User: My target is a ubiquitin-like domain-containing protein from Panagrolaimus: MTGDRPMAIGREAADLVFLEVHRYKNRFFVSVHKDSTVSDVKNMLNSVIDAEGKRMELFRQYGSHEKHSKLNDKSALTTCGFQPDNATPDRPAVVVLTFNDEDPLHVINKHRP
My starting design is a 72-residue minibinder: SSEIEYYILVPKTEESKDEEGALKIARKFYEKLVKKYEDDPDVSIDEDLLYNFNPDDDDEPYIFRVRLRVLR

Predicted starting complex, target first:
């Protein structure tokens, strides 16, 4: 038994990265293979979000809330810096979801609980 | 009170190509949410893991929804 710790979850977690996608008060947890692309993540999000023709963009959020970098559609998640050991179920990597030309700082700061 | 909705998206892969495999991943995440909030008296998880999935489309992930009620 790998124990009760989420990050030590068995073989299924070995190649998975876990993302917590933030938009205003909404949270989306995404479990995805580390070699998947940003485009694959967007496609998964489109399964639950009605974008209504808007352009979805994803930003990696770094330690403080003021540093974001836009994720390129063709990049593998590992190329974006996500790894199974830093994007775990217990501590998922935070990604900010914007539509069109929204500022990711406005998407997270205006509606923080 | 308010509700927080978490969506757990599990892609259809060799490891999670059937509902049982995908559910196993989703349940572990559900259990972590329970543990995360177990000591917060203002939060209750009103229901067990709810399923909403589309098995007919290989490009669609399995989708699980967990609702948390915040009693403030």
């Amino acid at each position: 038994m790998t124990g009760d710790r989420p990050m030590a979850i068995g073989r299924e977690a070995a190649d998975l990265v876990f993302l917590e996608v933030h938009r205003y008060k909404n949270r989306f947890f995404v479990s995805v293979h580390k070699d998947s692309t940003v485009s694959d993540v967007k496609n998964m999000l489109n399964s639950v979000i009605d974008a209504e023709g808007k352009r979805m963009e994803l930003f990696r959020q770094y330690g403080s809330h003021e540093k974001h970098s836009k994720l390129n559609d063709k990049s593998a998640l590992t190329t974006c810096g996500f790894q199974p050991d830093n994007a775990t179920p217990d501590r998922p990597a935070v990604v900010v979801l914007t539509f069109n030309d929204e500022d990711p700082l406005h998407v997270i700061n205006k509606h923080r609980p | 009170s308010s509700e927080i909705e978490y969506y757990i998206l599990v892609p259809k892969t060799e490891e999670s190509k059937d509902e049982e495999g995908a559910l196993k991943i989703a349940r572990k995440f559900y259990e972590k949410l329970v543990k995360k909030y177990e000591d917060d008296p203002d939060v209750s998880i009103d229901e067990d893991l709810l399923y909403n999935f589309n098995p007919d489309d290989d490009d669609e992930p399995y989708i699980f929804r967990v609702r948390l009620r915040v009693l403030r």
What is the site like?

Model: The target offers strands bearing F18, E20 and R27 to V32, a helical patch of M44, L45 and V48, and loop residues including P89 and P92. Every structure and binding outcome here is computed rather than measured. Each mutant is compared with the reference, the best design so far.

User: How does I8Y+P61R, in the binder's first strand and a loop, affect the bound state?

Model: It is predicted to be destabilised. Neither this mutant nor the start has a reliable pose, so contacts cannot explain why.

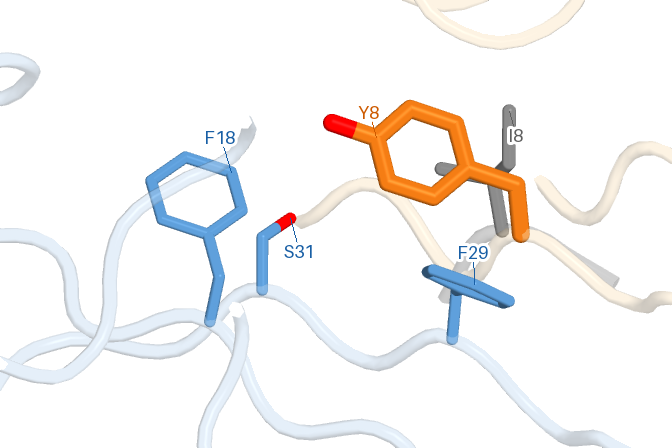
I8Y is shown with target F18, F29 and S31, with the old side chain gray, the new one orange and target residues blue. Only one of the repeated predictions is pictured each time, with dashes for its possible hydrogen bonds; the description keeps to bonds found in a majority of the models.

User: Would Y6M+I63F, in the first and third strands, be a gain or a loss?

Model: A predicted loss. The binder's placement remains too uncertain to interpret.

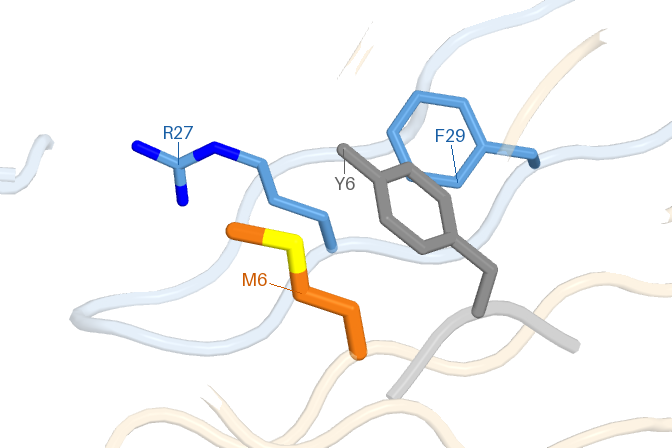
Y6M is shown with target R27 and F29.

User: How does E5Y+E60D, in the first strand and a loop, alter the interaction?

Model: It is expected to weaken, again with no dependable pose. The start remains the reference.

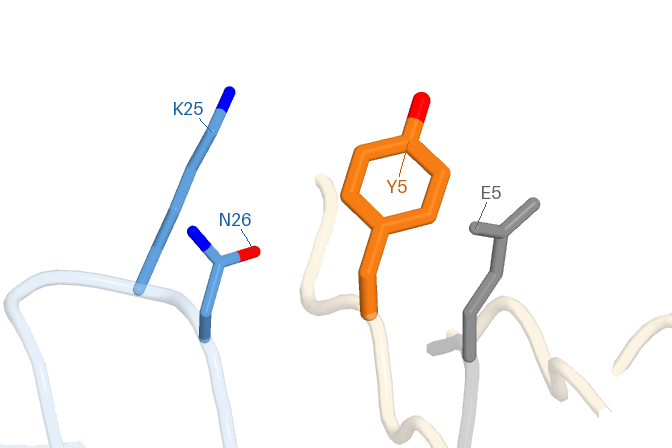
E5Y is shown with target K25 and N26.

User: What does Y7P, in the first strand, do to the bound state?

Model: It is greatly stabilised in the prediction. A defined pose emerges, with P7 resting against target F28 and V48 and forming a backbone hydrogen bond with target F29. Proline's carbonyl can accept such a bond, and its ring may hold the strand in a suitable shape. This mutant becomes the reference.

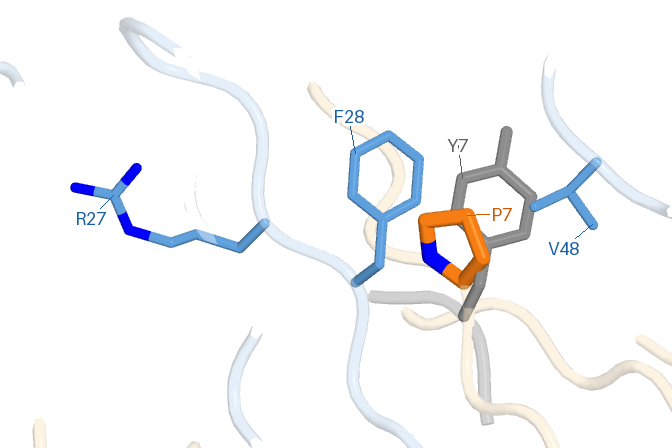
Y7P is shown with target R27, F28 and V48.

User: Is I8M+E15D a gain or a loss?

Model: A large predicted loss. In the reference, strand residue I8 touches target F29, while loop residue E15 lies against the similarly charged target E12. The mutant cannot be placed reliably, and either replacement could be responsible.

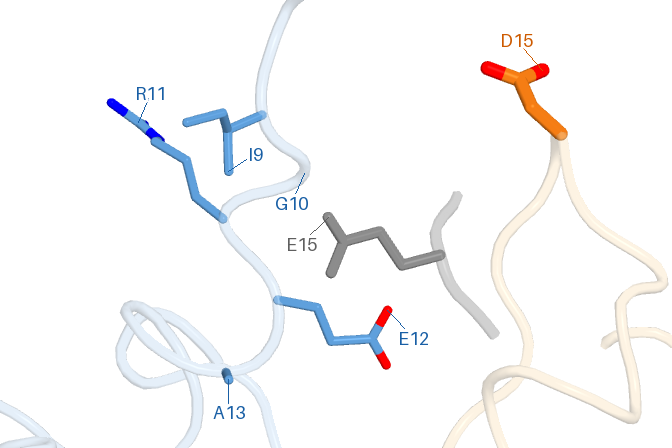
E15D is overlaid on the reference pose with target I9 to A13.

User: How does L9M alter the interaction?

Model: The modelled interaction is greatly diminished. L9, in the first strand, nestles among target V30, M44, L45 and V48, with backbone hydrogen bonds to target F29 and S31. Methionine keeps those bonds but trades target V30 for F28. Branched leucine probably fits this hydrophobic patch better than a flexible, unbranched chain.

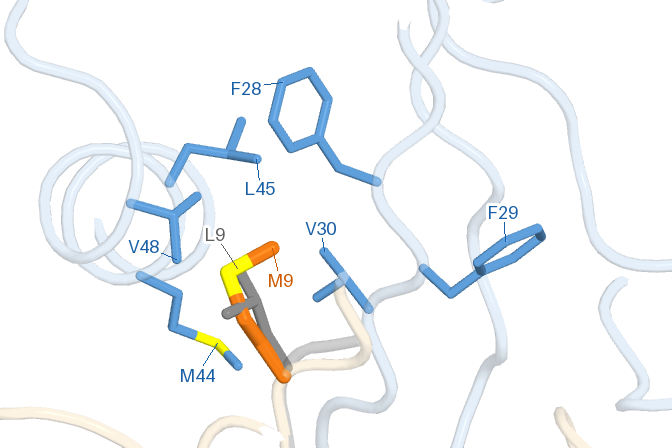
L9M is shown with target F28, V30, M44, L45 and V48.

User: How would you characterise the bound state with K28S+F29L?

Model: It is predicted to be strongly destabilised. In the reference's first helix, K28 meets target F18 and P89, and binder F29 contacts target F18, F29, V30, S31 and P92. Shrinking both leaves no trustworthy pose, perhaps because the helix loses packing surface.

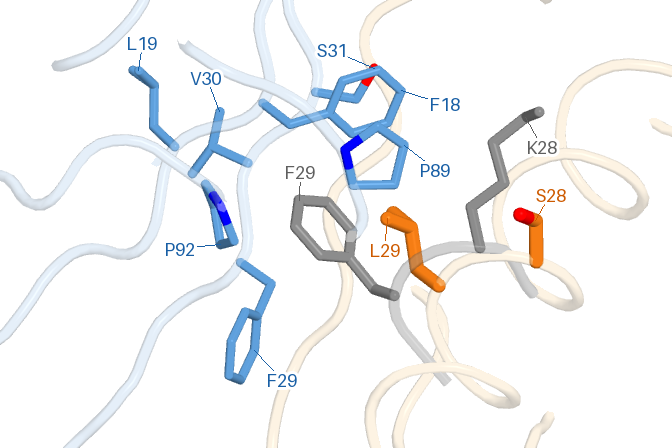
K28S+F29L is overlaid on the reference pose with target F18, F29, P89 and P92.

User: Would the binder replacement F29M alone be a gain or a loss?

Model: A large computed loss. The pose becomes uncertain even though methionine is hydrophobic. Together with the leucine mutant, this suggests that the surface around target F18 and F29 prefers a broad aromatic ring.

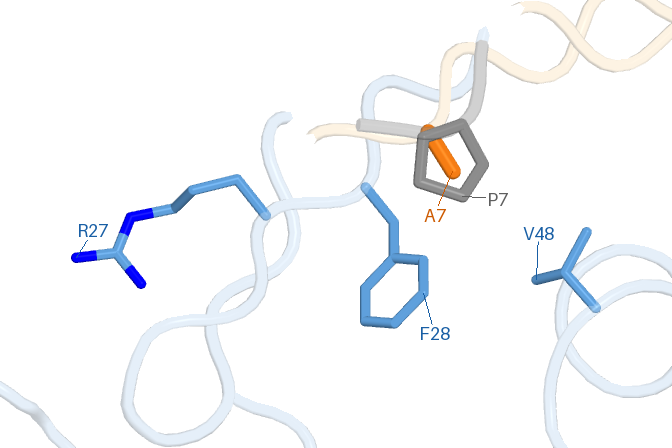
F29M is overlaid on the reference pose with target F18, F29, V30, S31 and P92.

User: What happens to the interaction with P7A+I25V?

Model: It is expected to weaken sharply. The replacements remove the proline ring beside target F28 and V48 and shorten a helix residue touching target L16 and F18. No clear pose remains, and their effects cannot be separated.

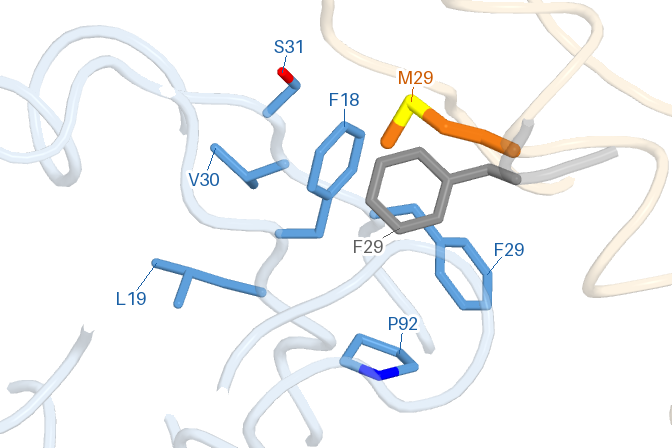
P7A is shown with target R27, F28 and V48.

User: And how does P7A+S16D affect the bound state?

Model: It is greatly destabilised in the model. The pose shifts: A7 keeps target F28 and F29 as partners and adds a backbone hydrogen bond to target R27, but loses V48. Loop residue 16, previously without a steady partner, now touches target G10, while binder E15 and I25 leave target E12 and L16, respectively. Both alanine mutants hint that the proline ring matters, although neither isolates it.

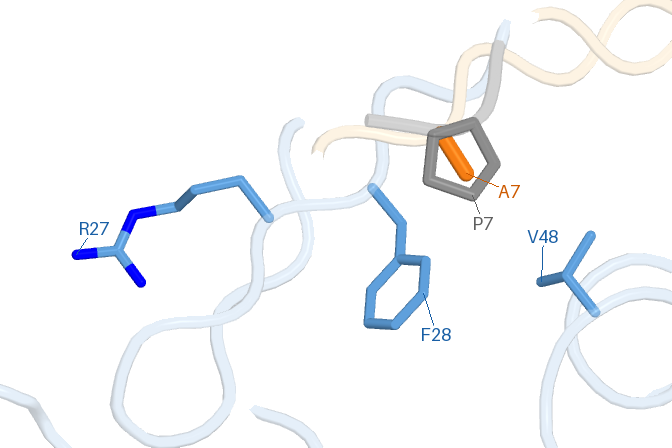
P7A is shown with target R27, F28 and V48.

User: Is D18Q+K28L a gain or a loss?

Model: A predicted gain. L28 touches target F18 and P89 as lysine did, and may better suit these nonpolar neighbours. Binder loop position 18 has no lasting contact before or after, and binder R72 is no longer near the like-charged target R112. Neither replacement can take sole credit; both join Y7P in the reference.

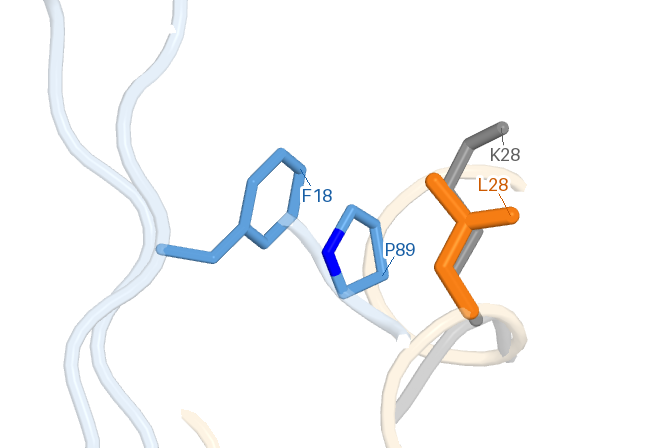
K28L is shown with target F18 and P89.

User: How does L9F alter the interaction?

Model: It is predicted to be greatly diminished. F9 retains leucine's contacts, but binder P7, P11 and P61 lose their packing against target V48, M44 and S47, respectively. The larger ring may push its neighbours off the target helix. As with methionine, hydrophobicity alone seems insufficient here.

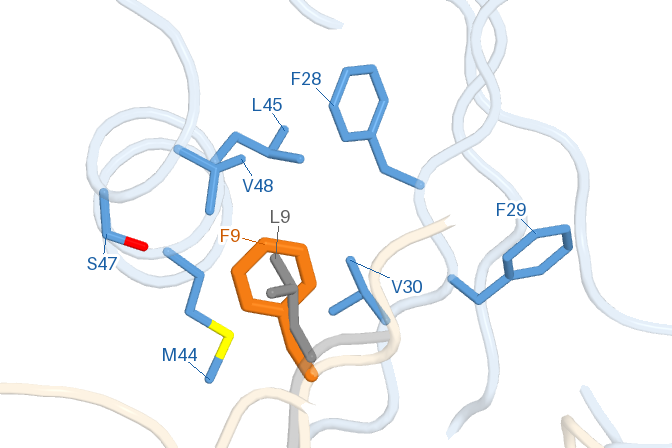
L9F is shown with target V30, M44, L45, S47 and V48.

User: What is the impact of P11F+Y37N on the bound state?

Model: The modelled complex is destabilised. Loop residue P11 lies against target S31, V32 and M44. F11 keeps the last two and makes a backbone hydrogen bond with S31, while binder L9 loses one of its bonds to that serine. In the binder helix, N37 gives up tyrosine's contact with target P113. Either change could account for the result.

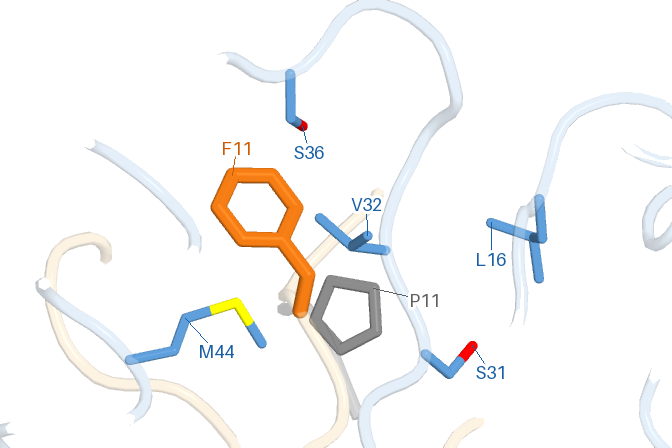
P11F is shown with target S31, V32 and M44.

User: Would Y6R+Q18M be a gain or a loss?

Model: A large loss is predicted. Y6 lies against target R27 and F29, whereas binder Q18 has no steady partner. Arginine might be repelled by target R27, but the mutant's pose is too uncertain to tell.

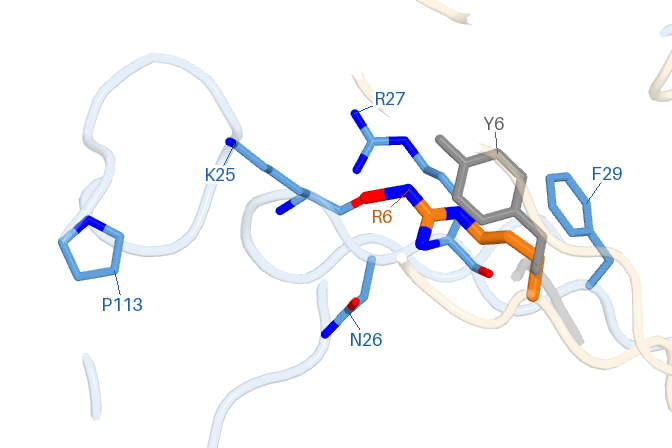
Y6R is shown with target K25, R27 and F29.

User: How does Y6H+S16R change the interaction?

Model: It is computed to be much weaker. H6 still touches target R27 and F29 and adds a hydrogen bond to the R27 backbone. Binder position 16 remains without a steady contact, and binder L9 loses a bond to target S31. These small differences do not readily explain so large a drop.

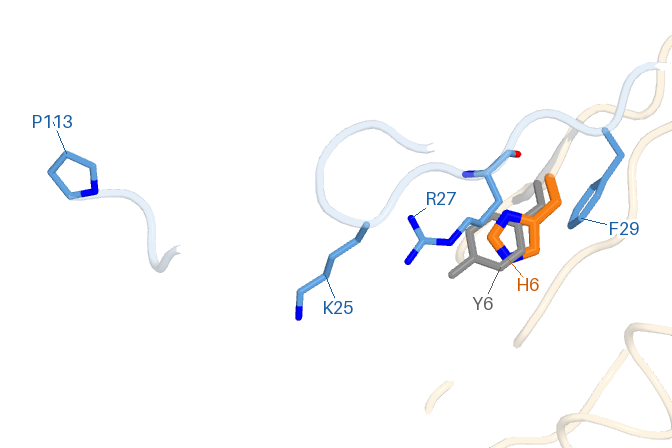
Y6H is shown with target K25, R27 and F29.

User: What does K32Y+Y62F do to the bound state?

Model: It is predicted to be stabilised. Helix residue K32 forms a salt bridge with target E20 and touches target D90 and P92. Y32 keeps those neighbours, hydrogen-bonds to E20, and adds packing against target E20 and F29. Binder K36 now supplies the E20 salt bridge, and binder D40 forms another with target R112, although binder I8 leaves target F29.

Tyrosine's ring and hydroxyl plausibly suit this partly aromatic, partly polar surface. Position 62, in the third strand, has no steady target contact either way, but could contribute indirectly. Both replacements enter the reference.

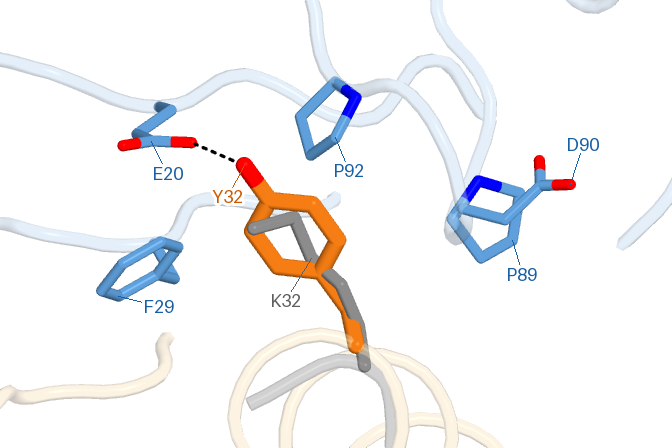
K32Y is shown with target E20, F29, D90 and P92.

User: Which design is best overall?

Model: The one carrying Y7P+D18Q+K28L+K32Y+Y62F, which has a confidently modelled interface and is predicted to bind far better than the start: SSEIEYPILVPKTEESKQEEGALKIARLFYEYLVKKYEDDPDVSIDEDLLYNFNPDDDDEPFIFRVRLRVLR

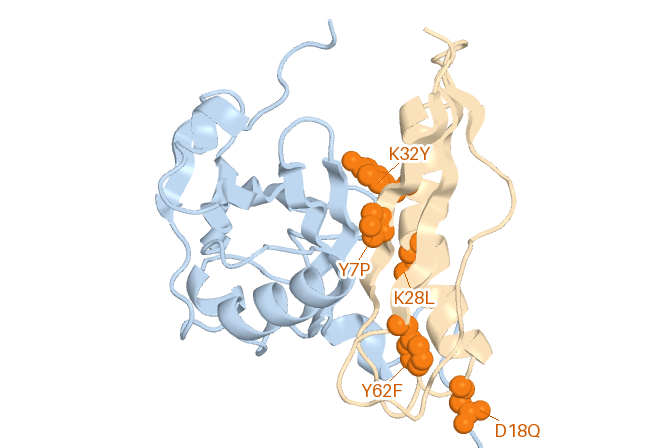
The final complex is shown with the target pale blue, the binder pale orange and side chains that differ from the start as orange spheres.

User: What does this target want from a binder?

Model: The predictions favor a strand that pairs with the backbone of target F29 and S31. It carries proline at 7 against target F28 and V48, leucine at 9 among target V30, M44, L45 and V48, and probably tyrosine at 6, with proline at 11 in the following loop.

They also favor a helix with phenylalanine at 29 against target F18 and F29. On the evidence of paired replacements, leucine suits position 28 and tyrosine suits 32, with binder K36 and D40 forming salt bridges to target E20 and R112.

They argue against methionine or phenylalanine at binder position 9, methionine at 29 and tyrosine at 7. Less certainly, they disfavor alanine at 7, leucine at 29, and arginine or histidine at 6. At the central positions, side-chain shape appears to matter as well as hydrophobicity.